# Side-chain choices in a minibinder for a Pseudomonas DUF7668 domain-containing protein

Target, a DUF7668 domain-containing protein from Pseudomonas: MHVEHKLITKKLHDITDLLASADYESLSNMCNGVRLNTEEIEHAIEEYGETLIPVPWSELTSAIIVEIINSIPKAWSVTCPLWSKAEGKSDLTLELTIIATPSGELTVELDNIHVL

Starting minibinder: QSRLRRGRRARRRAERRGNLPEFISLMNRAIALLPPSERALAEQIFRDYIQSGAAYPVTKAHVIGLLRNNPNPEVRALATRMWGLM

In silico complex, binder last:
């Protein structure tokens, strides 16, 4: 988990930065769009009504990471609050499924962005 | 800020509470399709969610593992609907 935790945190950092910069094209290329497409993500953020900012590293390292039972390949459910300019840490929460490929590289599914 | 957050969280909690009858119906259907060896664990996990609002990420990971990745496509479809209610 320690090595995997660092890799998951790096993925989470990249994704939260792309959300903060509204770079949905890069986000779409990084994620396979299985659960949410980028239009749905953009709409959820617009509906929330706050301007997102990057998530601090200290918050990324404290994100909730739970290994998914019986998953082949190995996968994790990740939950991370997003940050807004007006609020700092917000109640708008990013949910991801992160999946290890056979090569050890991680792929990402964006599951939801909602108030938790 | 804290007032707005409390308001949004309260609305989400009420939404999840309003979803409980449908969630329970789907849960019961999914559990009925599980092998006997998996039913008790599934029942315990979902009872904890229903009664205490147990840690959502843990419940989500179990929903994915036991139900969404289940070899039975009917179980998978039910799990997807349940997840949408959480």
């Amino acid at each position: 988990m320690h090595v995997e935790h660092k890799l998951i945190t790096k993925k989470l950092h990249d994704i939260t930065d792309l959300l903060a910069s509204a770079d949905y094209e890069s986000l779409s290329n990084m994620c396979n769009g299985v659960r949410l497409n980028t239009e749905e993500i953009e709409h959820a953020i617009e509906e929330y009504g706050e301007t997102l900012i990057p998530v601090p590293w200290s918050e990324l390292t404290s994100a909730i990471i739970v290994e998914i039972i019986n998953s082949i390949p190995k996968a994790w459910s990740v939950t991370c609050p997003l940050w807004s300019k007006a609020e700092g840490k917000s109640d708008l929460t990013l949910e991801l499924t992160i999946i290890a490929t056979p090569s050890g590289e991680l792929t990402v599914e964006l599951d939801n962005i909602h108030v938790l | 800020q804290s007032r707005l957050r409390r308001g949004r969280r309260a609305r989400r909690r009420a939404e999840r509470r309003g979803n409980l009858p449908e969630f329970i119906s789907l849960m019961n259907r999914a559990i009925a399709l599980l092998p006997p060896s998996e039913r008790a664990l599934a029942e315990q996990i979902f009872r904890d969610y229903i009664q205490s609002g147990a840690a959502y990420p843990v419940t989500k990971a179990h929903v994915i593992g036991l139900l969404r990745n289940n070899p039975n496509p009917e179980v998978r479809a039910l799990a997807t609907r349940m997840w949408g209610l959480m």

All structures and binding outcomes here are computed predictions, not laboratory measurements.

## Helix 1 and the target's acidic loop

Problem: What does R5Q do in binder helix 1?

Solution: Predicted affinity rises, making this variant the current lead. Arg5 rests against target Asp91. Gln5 keeps that contact and hydrogen-bonds to target Glu87 and the Lys89 backbone, which may help in this setting.

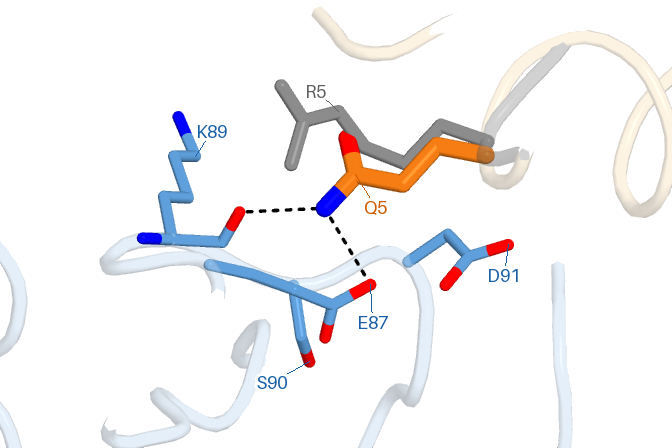
R5Q beside target Glu87, Lys89 and Asp91, with the old side chain gray, the new one orange and target residues blue. These views use one predicted model apiece and draw its polar contacts as dashes; the text goes by what most predictions agree on, which may be fewer bonds.

Problem: How does R9L+W83R, in helices 1 and 4, compare?

Solution: Predicted binding is much weaker, with no reliable placement of the binder. In the lead, Arg9 meets target Asp91, and Trp83 lies against target Arg35 and Asp111. The two substitutions' effects cannot be separated here.

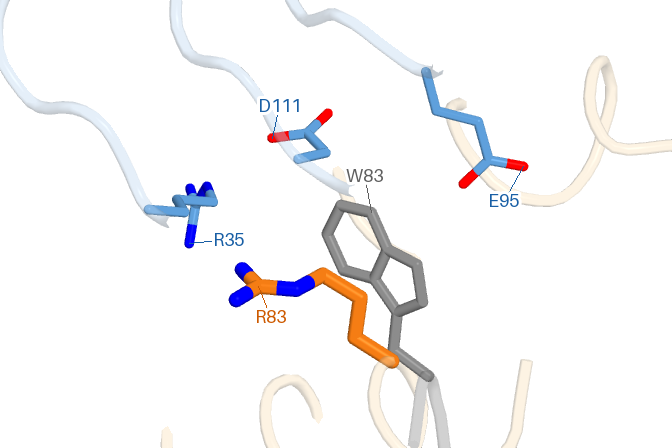
W83R with target Arg35, Glu95 and Asp111.

Problem: What follows from Q5M+R68E, in helices 1 and 3?

Solution: Predicted affinity falls sharply, and the pose is uncertain. Methionine cannot reproduce Gln5's hydrogen bonds, while glutamate reverses the charge that pairs binder Arg68 with target Glu109. Either could be responsible.

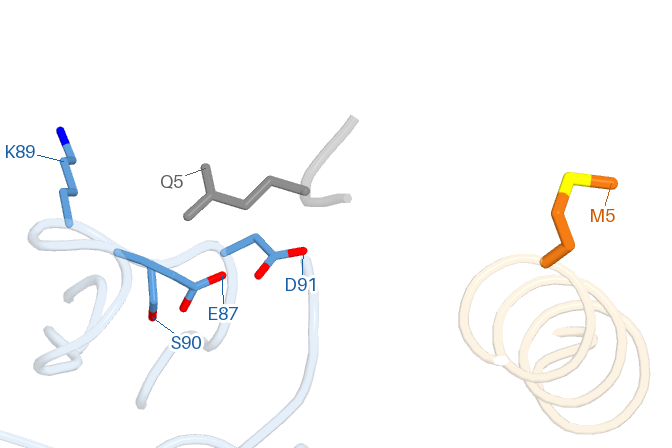
Q5M laid onto the earlier pose, near target Glu87, Lys89 and Asp91.

## The target's strands and their bordering loops

Problem: How does A61K+R68Q fare in helix 3?

Solution: It is far inferior by the score, with no dependable pose. Lysine may be too large where Ala61 fits against target Val66, and neutral glutamine cannot keep Arg68's salt bridge to target Glu109.

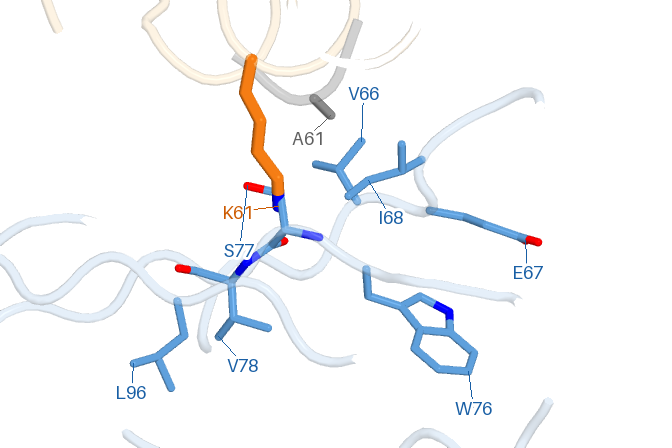
A61K superimposed on the earlier pose, among target Val66, Ile68 and Ser77.

Problem: What happens with R16Y+Y56I, in helices 1 and 3?

Solution: Predicted binding weakens greatly, leaving the complex unresolved. Arg16 only grazes target Leu116, whereas Tyr56 packs against it and hydrogen-bonds to target Glu95. Losing that ring and hydroxyl is a plausible cause, though not isolated here.

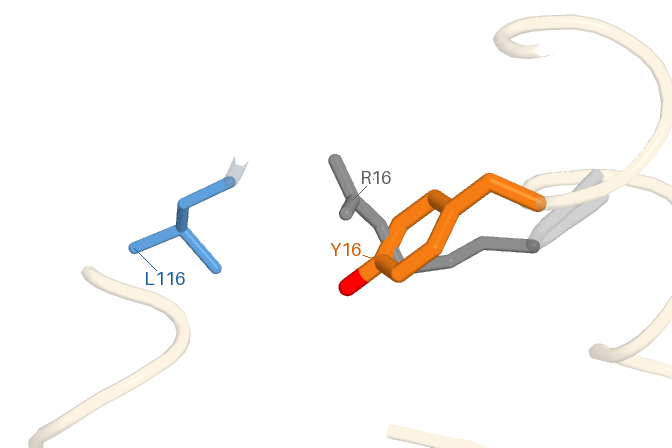
R16Y overlaid on the earlier pose, beside target Leu116.

Problem: What is the effect of R16Q+L41V, in helices 1 and 2?

Solution: Predicted affinity falls steeply, and no trustworthy pose emerges. In the lead, Arg16 and Leu41 merely brush target Leu116 and Ile69, respectively, so the contacts do not explain the loss.

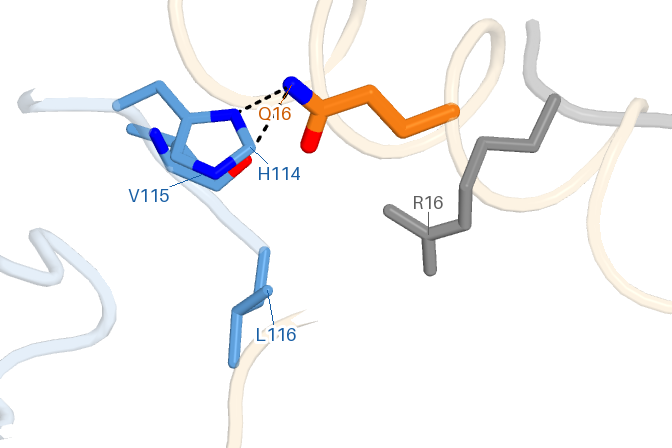
R16Q with target His114, Val115 and Leu116.

Problem: How does helix 3 respond to K60R+G65E?

Solution: The variant is far inferior by the score and cannot be placed confidently. Lys60 forms salt bridges with target Glu95 and Asp111, which bulkier arginine might disturb. Gly65 skims target Ile68, Ile69 and Asn70, where glutamate may lack room.

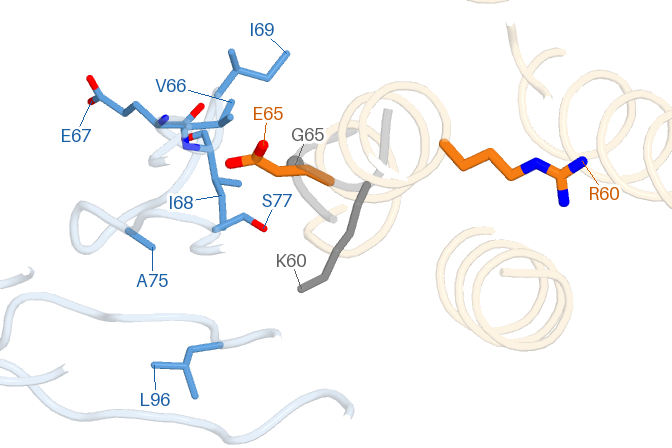
K60R+G65E laid onto the earlier pose, near target Val66, Ile68 and Ile69.

## Around target Arg35

Problem: What does I24T+L67E do in helices 1 and 3?

Solution: Predicted binding is much stronger, and both substitutions enter the current lead. Leu67 has no lasting target contact, but Glu67 forms a salt bridge with target Arg35. That charge pairing is the likeliest explanation, although position 24, off the interface before and after, could contribute indirectly. Binder Tyr56 also gains a hydrogen bond to target His114.

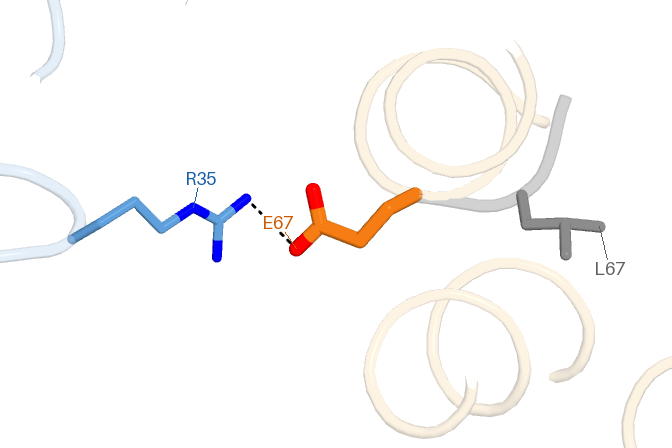
L67E with target Arg35.

Problem: Where does W83Q, in helix 4, rank?

Solution: It is about level by the score and is not kept. Trp83 packs against target Arg35 and Asp111, while Gln83 hardly reaches Arg35, suggesting that the large ring contributes little.

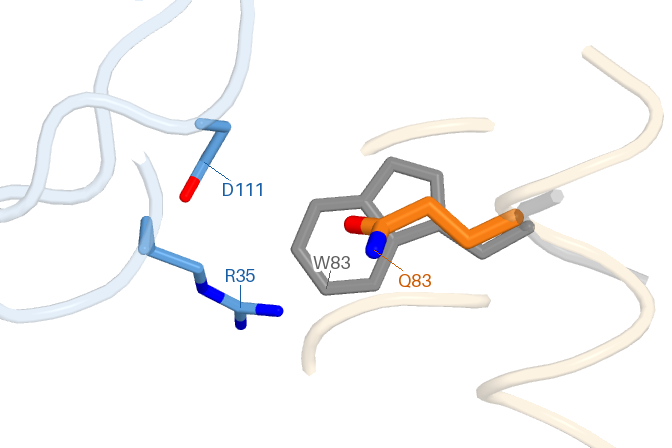
W83Q beside target Arg35 and Asp111.

Problem: What comes of R12A+W83R, in helices 1 and 4?

Solution: Predicted affinity rises, and this becomes the current lead. Ala12 still touches target Val115 but loses Arg12's hydrogen bond to its backbone. Arg83 gives up tryptophan's contact with target Asp111 and lies against the like-charged target Arg35. Neither looks helpful locally, so the gain may arise elsewhere: binder Ile64 now meets target Arg35, and binder Asn69 hydrogen-bonds to target Ser71.

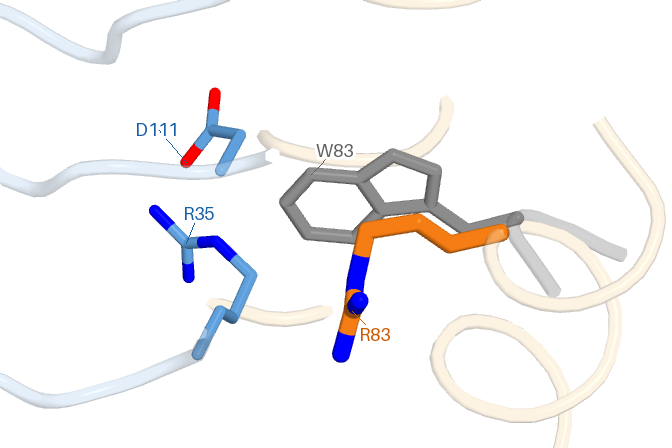
W83R beside target Arg35 and Asp111.

## Helix 1 near target Asp91

Problem: How does R9F compare with the current lead?

Solution: Predicted binding is weaker. Arg9 lightly touches target Asp91, Val115 and Leu116. Phe9 settles against Leu116, but binder Gln5, Arg8 and Ile64 each lose packing. Together with R9L+W83R, this suggests that hydrophobic residues suit this acidic neighborhood poorly.

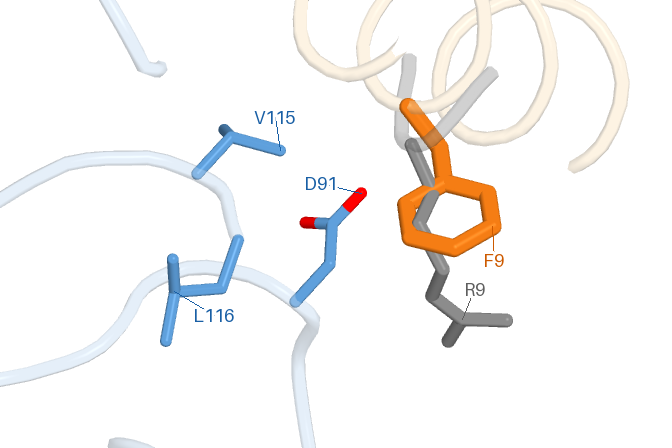
R9F with target Asp91, Val115 and Leu116.

Problem: What does the reversal Q5R do in this background?

Solution: Predicted affinity is essentially unchanged, and Gln5 stays. Arg5 touches target Asp91 but lacks glutamine's contacts with Glu87 and Lys89, while binder Arg9 replaces Arg8 in bridging to Asp91. Glutamine's earlier advantage appears to depend on context.

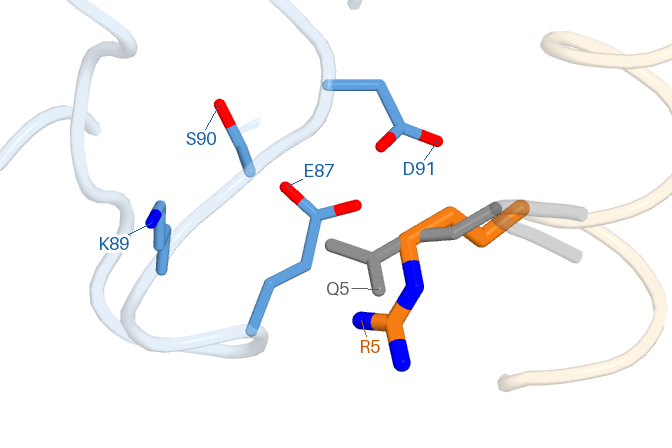
Q5R near target Glu87, Lys89 and Asp91.

## Helix 3 and its flanking contacts

Problem: What results from P57I+E67F in helix 3?

Solution: Predicted binding is far weaker. Ile57 keeps proline's contact with target Ile64 and adds Thr79, but Phe67 loses the salt bridge to target Arg35 and finds no steady partner. Binder Tyr56 also parts from target Glu95. These polar losses probably outweigh the added packing.

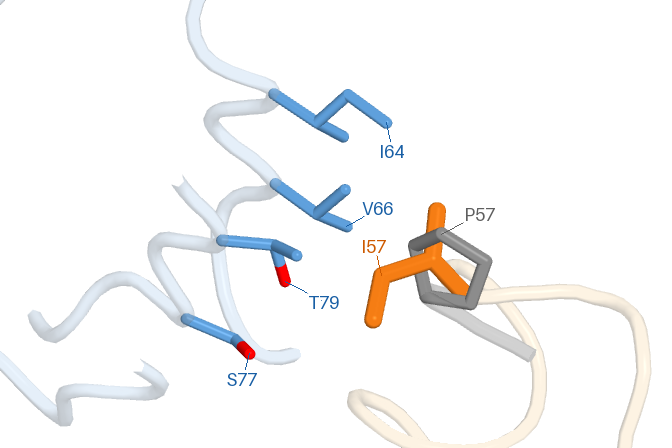
P57I among target Ile64, Val66, Ser77 and Thr79.

Problem: How does I64L+R83L, in helices 3 and 4, fare?

Solution: Predicted affinity holds steady, and the lead stands. Binder Leu64 retains target Ile68 but loses Arg35 and Thr97. Leu83 removes a like charge beside target Arg35, and binder Lys60 gains a salt bridge to target Asp111. Gains and losses may cancel.

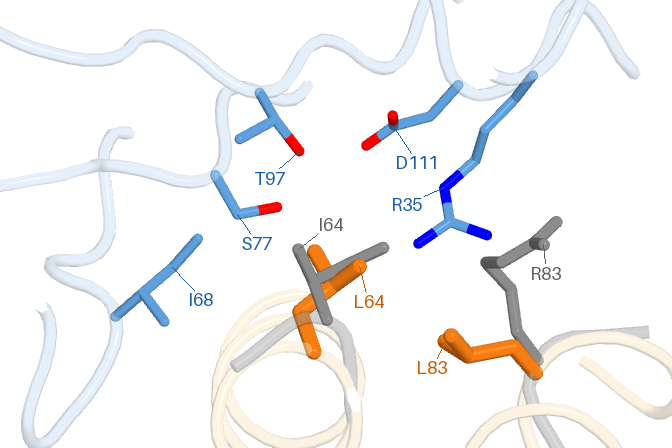
I64L+R83L with target Arg35, Ile68, Thr97 and Asp111.

Problem: What does P57Y+H62Q do in helix 3?

Solution: It roughly ties by the score and is not adopted. Tyr57 extends proline's packing from target Ile64 to Thr79 and Leu116, while Gln62, like histidine, only brushes target Ile69. More contact need not mean stronger predicted binding.

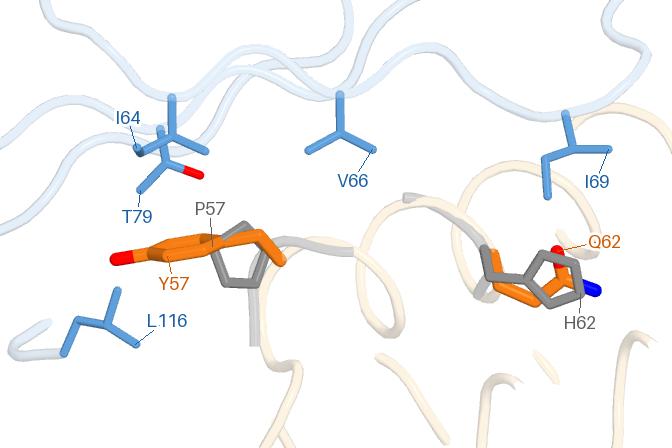
P57Y+H62Q with target Ile64, Ile69, Thr79 and Leu116.

Problem: Where does R8L+R83E, in helices 1 and 4, rank?

Solution: Predicted binding is about the same, so the lead remains. Leu8 gives up Arg8's hydrogen bond to target Tyr48 and salt bridges to Glu87 and Asp91. Glu83 trades one like-charged target neighbor, Arg35, for another, Glu95. A new bridge from binder Arg9 to target Asp91 may compensate.

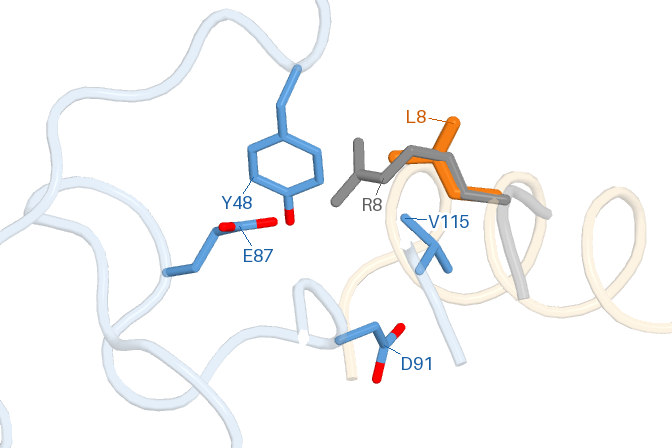
R8L among target Tyr48, Glu87, Asp91 and Val115.

Problem: What is the effect of E67Q in helix 3?

Solution: Predicted affinity falls. Glutamine is similar in size but uncharged, and the salt bridge to target Arg35 disappears. New bonds from binder Arg83 to target Thr97 and Asp111 apparently do not compensate. This single substitution supports a role for negative charge at position 67.

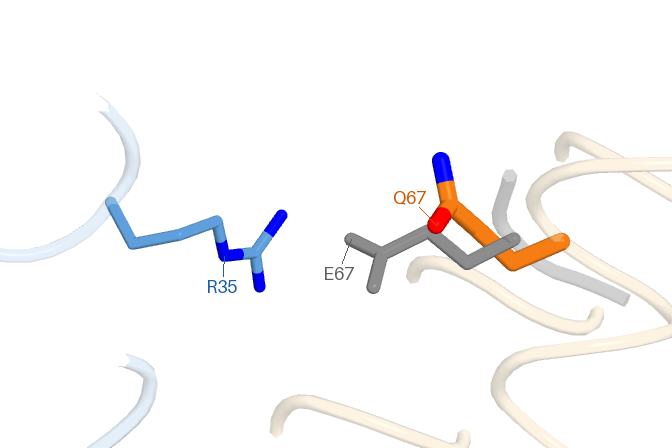
E67Q beside target Arg35.

Problem: What happens with Y56G in helix 3?

Solution: It is far inferior by the score. Tyr56 hydrogen-bonds to target Glu95 and His114 and packs against Glu95 and Leu116, whereas glycine holds no steady contact. Those losses likely explain the result, though glycine may also loosen the helix.

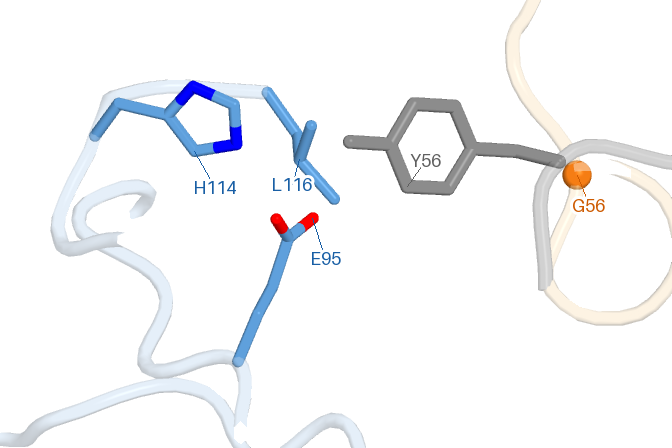
Y56G with target Glu95, His114 and Leu116.

## The whole interface

The best design carries R5Q+R12A+I24T+L67E+W83R. It is far superior to the start by the score, and its interface is confidently predicted.

Best design: QSRLQRGRRARARAERRGNLPEFTSLMNRAIALLPPSERALAEQIFRDYIQSGAAYPVTKAHVIGLERNNPNPEVRALATRMRGLM

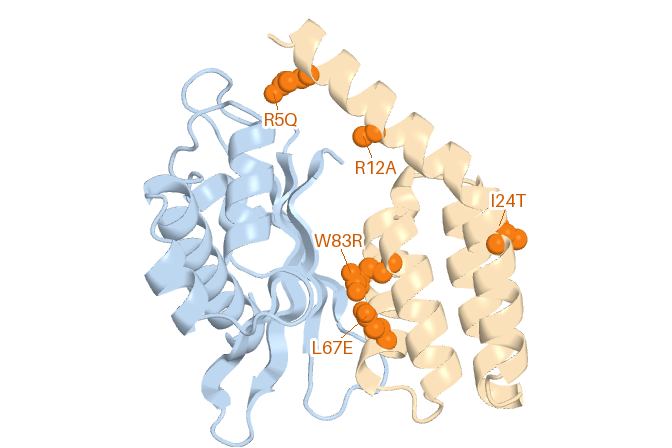
The whole final complex, with the target pale blue, the binder pale orange and side chains that differ from the start as orange spheres.

The predictions favor a binder anchored through helix 3, with tyrosine at position 56 against target Glu95, His114 and Leu116, and an acidic side chain at 67 facing target Arg35. Single substitutions support both. They more tentatively favor keeping binder Ala61 and Gly65 small, and retaining Lys60 and Arg68 opposite target Glu95 and Glu109, since these positions change only in paired substitutions.

Along helix 1, the predictions favor polar or basic residues near the target's acidic loop: glutamine or arginine at 5, and arginine at 9. Binder Arg16 and Leu41 are safest retained, for reasons the contacts leave unclear. Position 83 accepts varied chemistry, and 8, 57, 62 and 64 each tolerate a change in at least one pairing. The predictions argue against stripping the side chain from 56, removing the charge at 67 or placing a hydrophobic residue at 9.